# Editing a nanobody against soluble cytochrome b562

The target was soluble cytochrome b562, a small helical-bundle protein. The starting nanobody was modelled against a largely helical surface bearing both charged and nonpolar side chains.

Target sequence: MKRLSSALLPLLAVLLTAPATARDLSEDMDMIAANYSAVLHADNPDTLKQALADMHAAAKDAREATPPKLRGQAPDSPQMQDYRRGIDTLLGQIEQAQTRVDHGDVQGAKQIAGHFKQTRDENHAKFR

Starting nanobody: QVQLQESGGGLVQAGGSLRLSCAASGSTLKRYVTGWYRQAPGKEREFVAAITRRGGTKYADSVKGRFTISRDNAKNTVYLQMNSLKPEDTAVYYCAVFSWDDGDYDYWGQGTQVTVSS

Modelled complex:
């Protein structure tokens, strides 16, 4: 009884803690866009930190989403891997900007953020 | 490209209300996140409210419960209903649209002045 219940509990806990549900990618992309605008127009370090954090969170959620064009693909398909690679590039740049503002370098963070649009343009199909 | 025209600003006494409009031309607002920002003299531009393409909304803490963003797709217009106005709400209010997916990243209006007298 205990050992059977214990085995079932881990499986149920995995199912209950499996957060890899499809997110609304359109909302994630909208939040990325709004927070990018906030990043470009913030001069206050605390405002910049918050906008970068919100942008990062939206991009992380988008990373776990399935683009409409890729519905039905295996999670590890080459197309899904390309999609996640494009978002990972953006996440890396956001993290670099976060590091700069954490060390008080607001202008350095904004210079890095100036490249986020180019990353989108280079990876456009992957983000849609 | 999209062009934005704000209207509805003016002088109002504390506790009063205003409705700002942001009319778009050149493209449809349903393709964009639309937001309102404000800038008081000598201060940085700050976020006020945004509406997503699917109608989700976000508000700055300082305006939550007092301001409401909405969109009328048929009129290609986004609104900011501002109630219980305070002198601290005095600023130039800007409408902006954002698209991560298309062309230039953001487009901004010229702004409309809101002045709240005590």
């Amino acid at each position: 009884m205990k050992r059977l219940s214990s085995a079932l509990l881990p499986l149920l806990a995995v199912l209950l803690t499996a957060p890899a549900t499809a997110r609304d990618l359109s909302e994630d992309m909208d939040m990325i866009a709004a927070n990018y605008s906030a990043v470009l127009h913030a001069d206050n370090p605390d405002t910049l930190k918050q906008a970068l954090a919100d942008m990062h969170a939206a991009a992380k959620d988008a990373r776990e989403a399935t683009p409409p064009k890729l519905r039905g693909q295996a999670p590890d398909s080459p197309q899904m891997q390309d999609y996640r690679r494009g978002i990972d590039t953006l996440l890396g740049q956001i993290e670099q900007a976060q590091t700069r503002v954490d060390h008080g370098d607001v202008q350095g963070a904004k210079q890095i953020a100036g490249h986020f649009k180019q990353t989108r343009d280079e990876n456009h199909a992957k983000f849609r | 490209q999209v062009q934005l025209q704000e209207s509805g600003g003016g002088l109002v006494q504390a506790g009063g209300s205003l409705r700002l409009s942001c009319a778009a031309s050149g493209s449809t607002l349903k393709r964009y996140v639309t937001g309102w920002y404000r800038q008081a003299p000598g201060k940085e531009r700050e976020f006020v409210a945004a509406i997503t393409r699917r109608g989700g909304t976000k508000y700055a803490d300082s305006v939550k419960g007092r301001f409401t963003i909405s969109r009328d797709n048929a009129k290609n217009t986004v609104y900011l209903q501002m109630n219980s106005l305070k002198p601290e709400d005095t600023a130039v209010y800007y409408c902006a649209v954002f698209s991560w997916d298309d062309g230039d990243y953001d487009y901004w209006g010229q702004g409309t002045q809101v002045t709240v007298s005590s």

All structures and binding effects were evaluated by computation, not experiment. Residues were numbered sequentially along each chain, without antibody numbering. Every edit was made on the binder, and each step was compared with the parent, the best design up to that point.

Step 1. D104E lengthened a CDR3 aspartate that formed a salt bridge with target Lys117. Predicted binding rose, and the edit was kept. Glu104 only grazed target Lys117 and Arg120, while binder Tyr105 gained packing on target Leu40. With the salt bridge gone, the contacts did not readily explain the improvement.

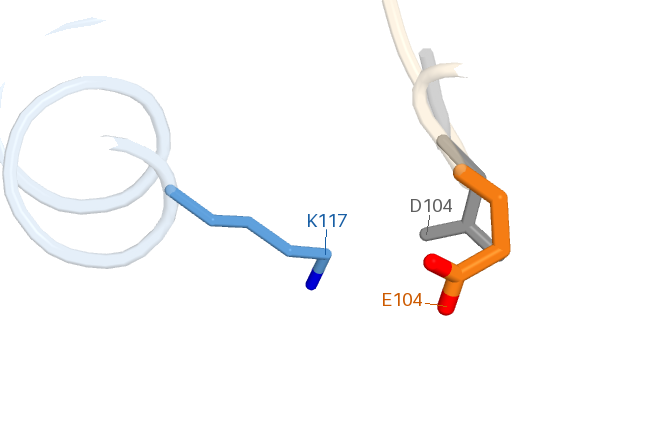
D104E beside target Lys117, with the old side chain gray, the new one orange and target residues blue. In every panel, a dashed line is a polar contact in that particular model; only those that persist from model to model count as bonds in the text.

Step 2. Y105D replaced a CDR3 tyrosine lying against target Tyr36, Ser37, Leu40 and Lys117. Introducing it raised predicted binding, and it was carried forward. Asp105 hardly reached target Lys117, but the pose shifted, and binder framework Tyr37 now hydrogen-bonded to target Ser37 and packed on His41. Removing the ring may have let the framework settle against the helix.

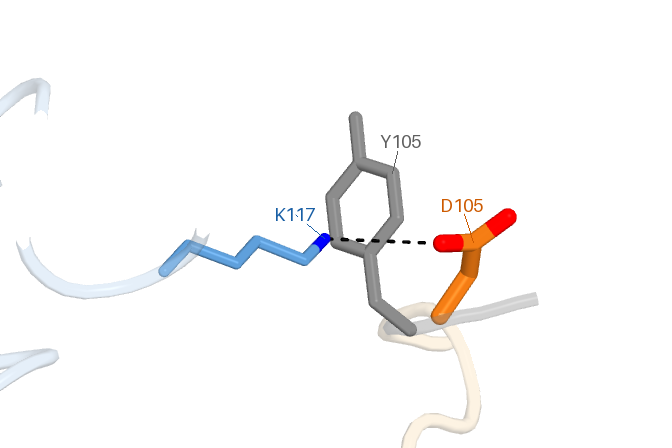
Y105D near target Lys117.

Step 3. F98T and W100Q replaced two CDR3 aromatics. Phe98 had rested on target Ala33, Ala34 and Ser37, and Trp100 on Met29, Ile32, Ala33, Tyr36, Met55, Leu90, Phe116 and Arg120. The variant's modelled binding was weaker than the parent's, and it was discarded. The pose moved, and both new residues made only glancing contact. Small or polar side chains probably covered this largely nonpolar surface poorly, though neither edit was tested alone.

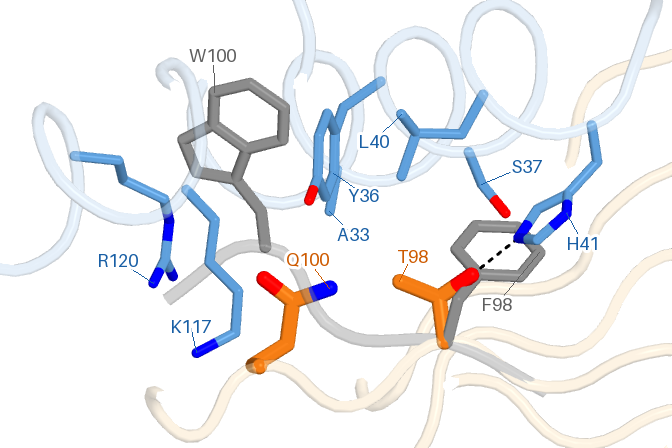
F98T and W100Q near target Ala33, Tyr36, Ser37 and Arg120.

Step 4. R53T removed a CDR2 arginine salt-bridged to target Asp30, and D101W replaced a CDR3 aspartate touching target Met29. Predicted affinity was severely compromised, so the parent stayed. Thr53 hydrogen-bonded to target Asp30, and Trp101 spread across Leu25, Met29, Pro67, Phe127 and Arg128, but binder Thr52 and Phe98 lost some packing. The missing charge pair, the added bulk or both could have been responsible.

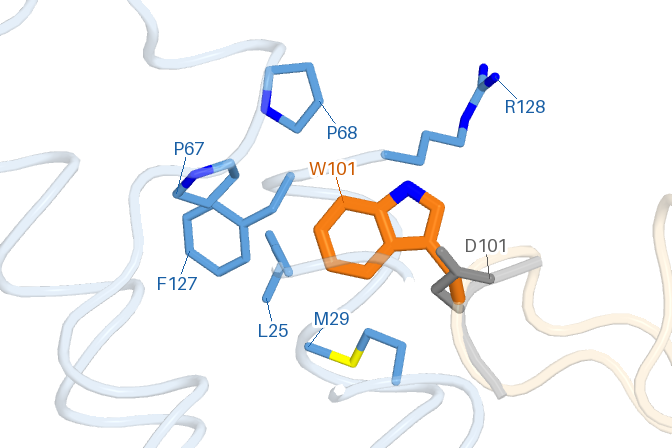
D101W among target Leu25, Met29, Pro67, Phe127 and Arg128.

Step 5. V33M enlarged a CDR1 valine resting on target Asp30, and G103E replaced a CDR3 glycine that brushed target Arg120. Computed binding fell, and both were dropped. Met33 additionally reached target Ala33 and Ala34, but Glu103 approached target Asp121, and binder framework contacts with target His41 were lost. Repulsion between the acids may have contributed.

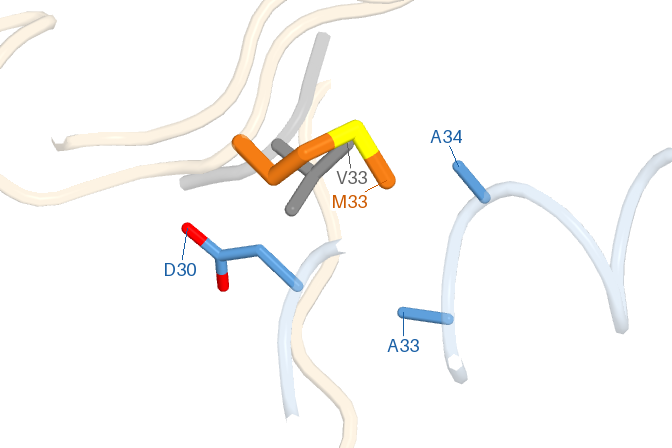
V33M beside target Asp30, Ala33 and Ala34.

Step 6. D102S and D105Y changed CDR3 aspartates that lightly touched target Arg128 and Lys117, respectively. Introducing the pair lowered predicted binding, and the parent was retained. Neither new residue held a steady contact, and binder Tyr37 and Phe47 lost interactions with target Ser37 and His41. This agreed with step 2 in disfavoring tyrosine at 105, although Ser102 may have shared the cost.

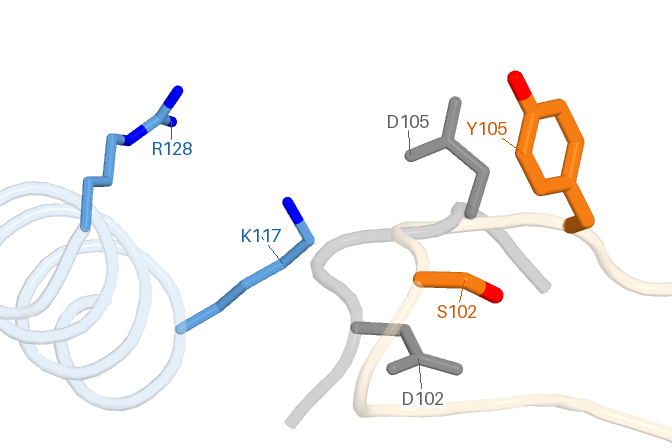
D102S and D105Y near target Lys117 and Arg128.

Step 7. G103D, made alone, replaced the glycine at the edge of target Arg120. This variant was expected to bind more weakly than the parent and was set aside. Asp103 found no stable partner, binder Ser99 lost its backbone hydrogen bond to target Arg120, and neighboring loop residues lost packing. Together with step 5, this suggested that an acid here unsettled CDR3.

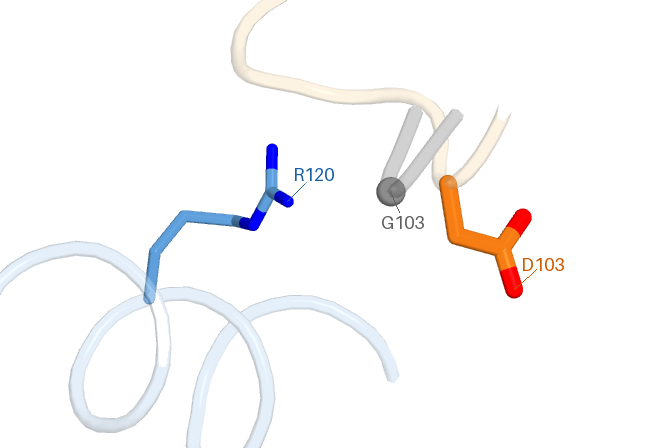
G103D near target Arg120.

Step 8. G56T and K58I altered CDR2. Gly56 had scarcely met target Glu27, while Lys58 hydrogen-bonded to target Asn35 and formed a salt bridge with Asp54. Predicted affinity improved, and both edits entered the parent. Thr56 hydrogen-bonded to target Glu27 and packed on Met31, and Ile58 lay against Ala34 and Asn35. A closer fit along the helix apparently outweighed the lost salt bridge, but the credit could not be divided.

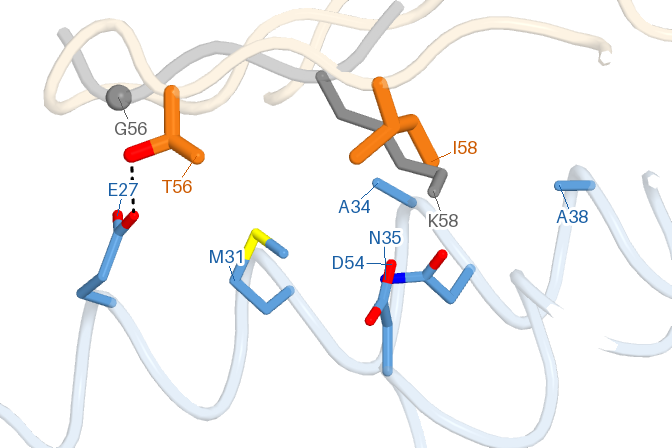
G56T and K58I with target Glu27, Met31, Ala34, Asn35 and Asp54.

Step 9. G103T replaced the CDR3 glycine, which now skimmed target His124. Predicted binding stayed about level, and the edit was not adopted. Thr103 made no lasting contact. Glycine therefore seemed dispensable in this parent, and the earlier losses may have reflected negative charge.

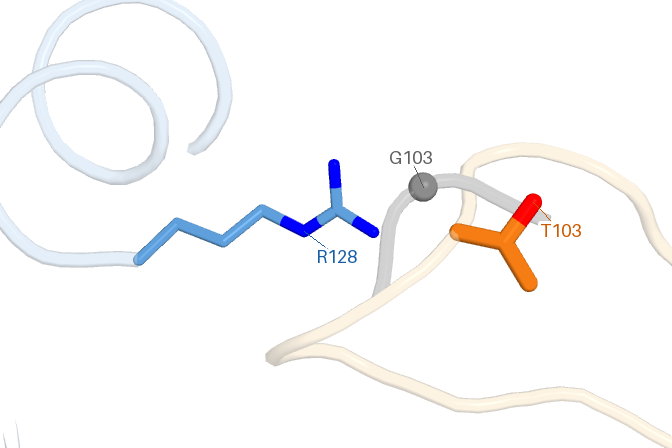
G103T near target Arg128.

Step 10. T52I and I58A changed CDR2. Thr52 had hydrogen-bonded to target Glu27 and packed on Glu27, Asp30 and Met31, while Ile58 covered target Ala34 and Asn35. Introducing them sharply lowered modelled binding, and both were rejected. Ile52 kept the packing, but neither it nor binder Thr56 hydrogen-bonded to target Glu27, and Ala58 lost steady contact. Leaving the carboxylate without these donors and uncovering the helix were both plausible costs.

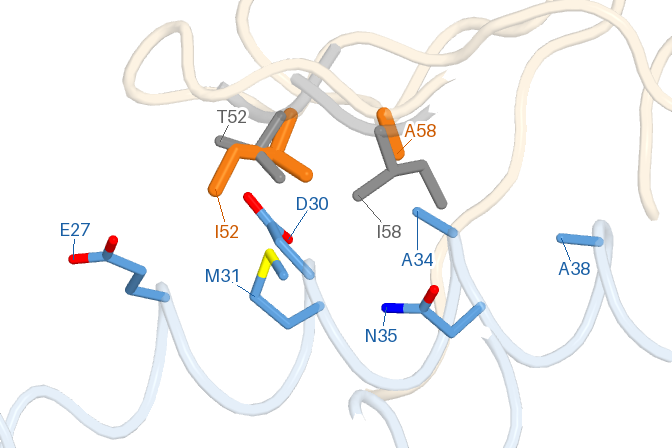
T52I and I58A along target Glu27, Asp30, Met31, Ala34 and Asn35.

Step 11. S99R replaced a CDR3 serine in marginal contact with target Ala33 and Arg120. The variant was predicted to bind about as strongly as the parent, which was kept. Arg99 hydrogen-bonded to target Arg120 through its backbone, so the long side chain seemed to add little.

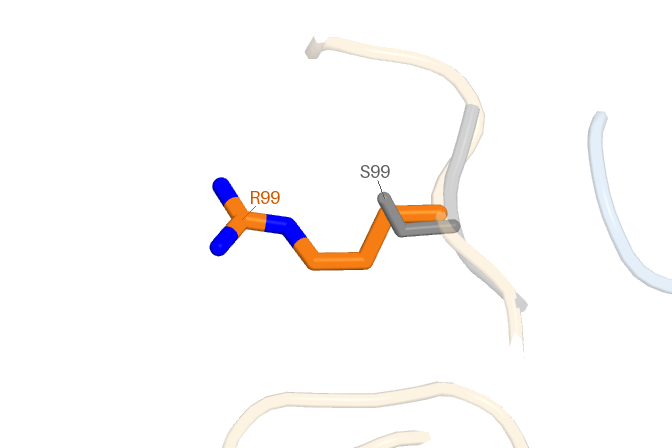
S99R, with no target residue close enough to be drawn.

Step 12. D101N neutralized the aspartate that packed on target Met29 and made a backbone hydrogen bond to His124. Predicted affinity was essentially unaltered, and the parent remained. Asn101 merely brushed target Arg128, suggesting that neither the charge nor the former contacts mattered much.

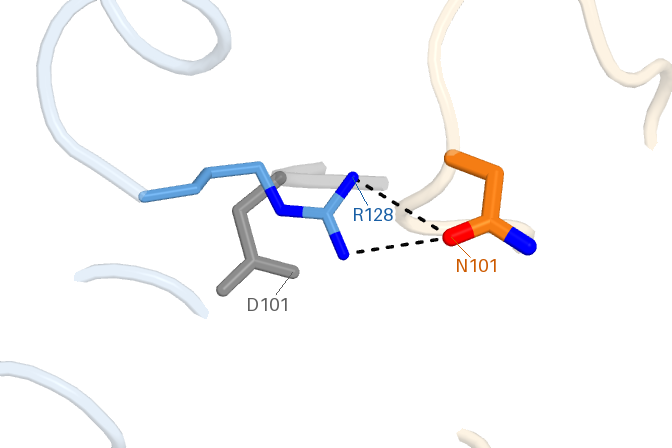
D101N near target Arg128.

Step 13. W100F shrank the CDR3 ring lying among target Met29, Ile32, Ala33, Tyr36, Met55, Phe116 and Arg120. Computed binding was about flat, and tryptophan was retained. Phe100 packed only on target Ala33 and Arg120, and its backbone hydrogen-bonded to the latter. A smaller aromatic apparently sufficed, so the breadth of the tryptophan's contacts had overstated its advantage.

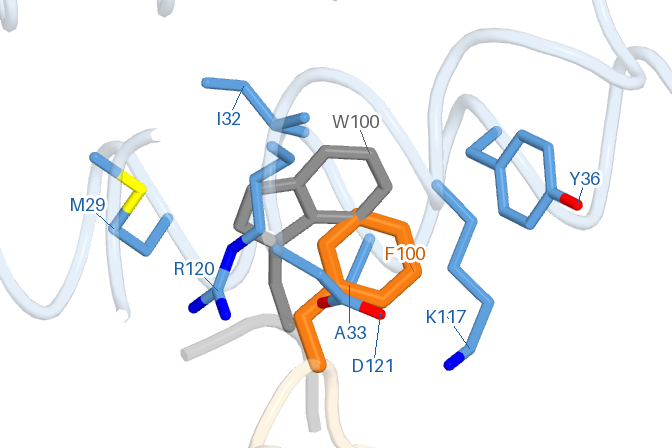
W100F among target Met29, Ile32, Ala33, Tyr36 and Arg120.

Step 14. S99Y placed a ring where serine had grazed target Ala33 and Arg120. Introducing it left predicted binding largely intact, and it was not carried forward. Tyr99 only skirted target Asp30. Like arginine, it probably found little to grip.

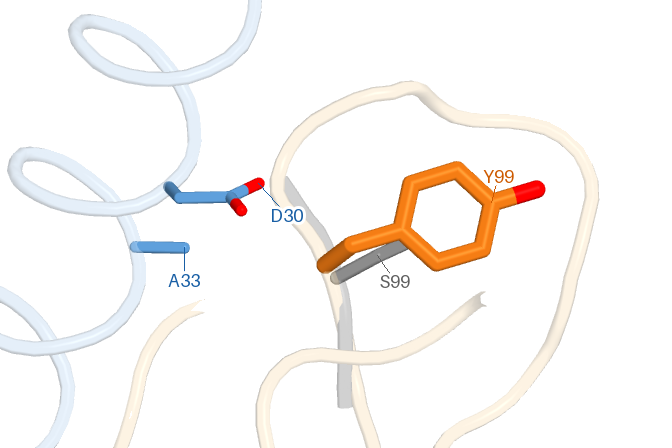
S99Y near target Asp30 and Ala33.

Step 15. D102E extended a CDR3 acid in faint contact with target His124 and Arg128. The variant's modelled binding roughly matched the parent's, so the parent stood. Glu102 formed a salt bridge with target Arg128, but charge pairs at an interface's edge often gain little over contact with water.

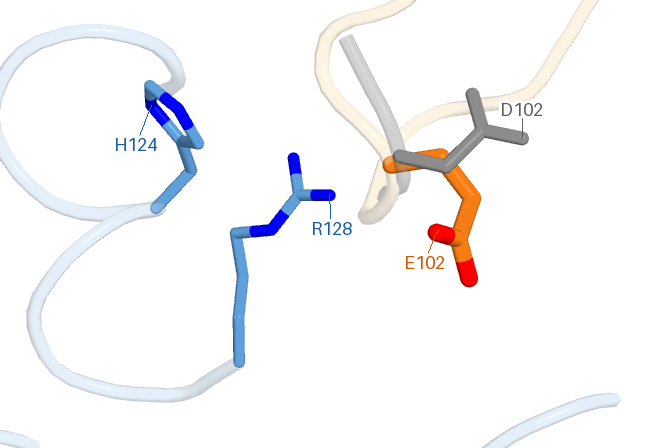
D102E near target His124 and Arg128.

Step 16. T52M replaced the threonine hydrogen-bonded to target Glu27, and D101N again replaced the aspartate touching target Met29 and His124. Predicted affinity was greatly compromised, and the pair was discarded. Met52 packed on target Asp30, Met31 and Ala34 but lost Glu27, while Asn101 still touched Met29. Because D101N alone had been neutral, T52M was the likely cause. As in step 10, a nonpolar residue could not supply the hydroxyl's hydrogen bond.

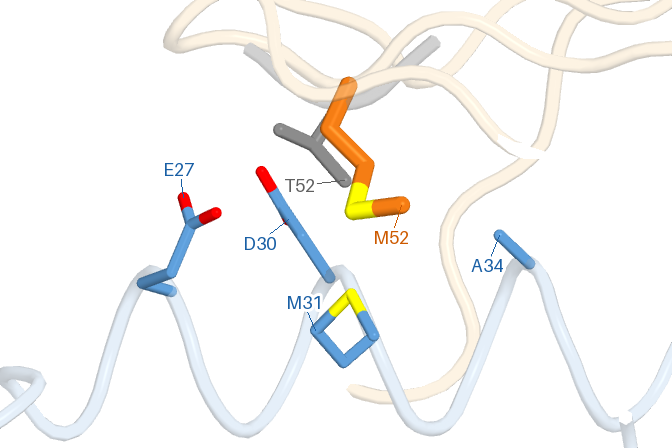
T52M beside target Glu27, Asp30, Met31 and Ala34.

The best design came from step 8 and carried G56T, K58I, D104E and Y105D. Its predicted binding was far better than the starting nanobody's, and its interface was modelled with confidence.

Final nanobody: QVQLQESGGGLVQAGGSLRLSCAASGSTLKRYVTGWYRQAPGKEREFVAAITRRGTTIYADSVKGRFTISRDNAKNTVYLQMNSLKPEDTAVYYCAVFSWDDGEDDYWGQGTQVTVSS

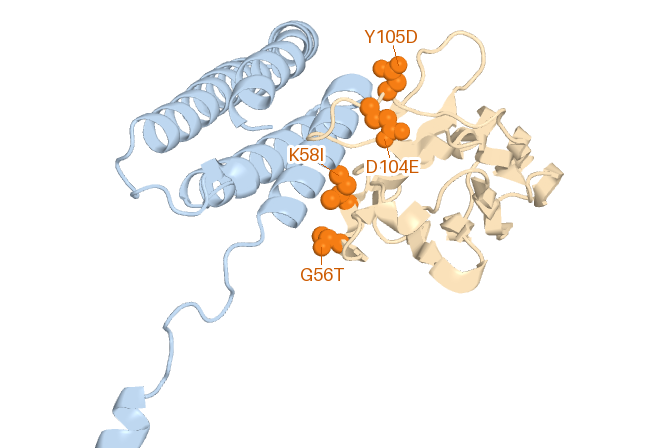
The final complex, with the target pale blue, the binder pale orange and side chains that differ from the start as orange spheres.

Overall, the predictions favored a binder fitted along the target helix from Glu27 to His41. In CDR2, they favored small hydrogen-bond donors facing target Glu27, especially Thr52, accompanied by Thr56 and by nonpolar Ile58 over target Ala34 and Asn35. Binder Arg53 paired with target Asp30, although its contribution was never isolated. In CDR3, they favored aromatics at 98 and 100, with tryptophan or phenylalanine serving at 100. Glu104 was preferred for unclear reasons, and Asp105 possibly because it let framework Tyr37 reach target Ser37 and His41.

The predictions disfavored nonpolar replacements at binder position 52, acids at 103, tyrosine at 105, and making 98 and 100 polar together. Single edits at 99, 101 and 102 changed little, even when they added a hydrogen bond or salt bridge.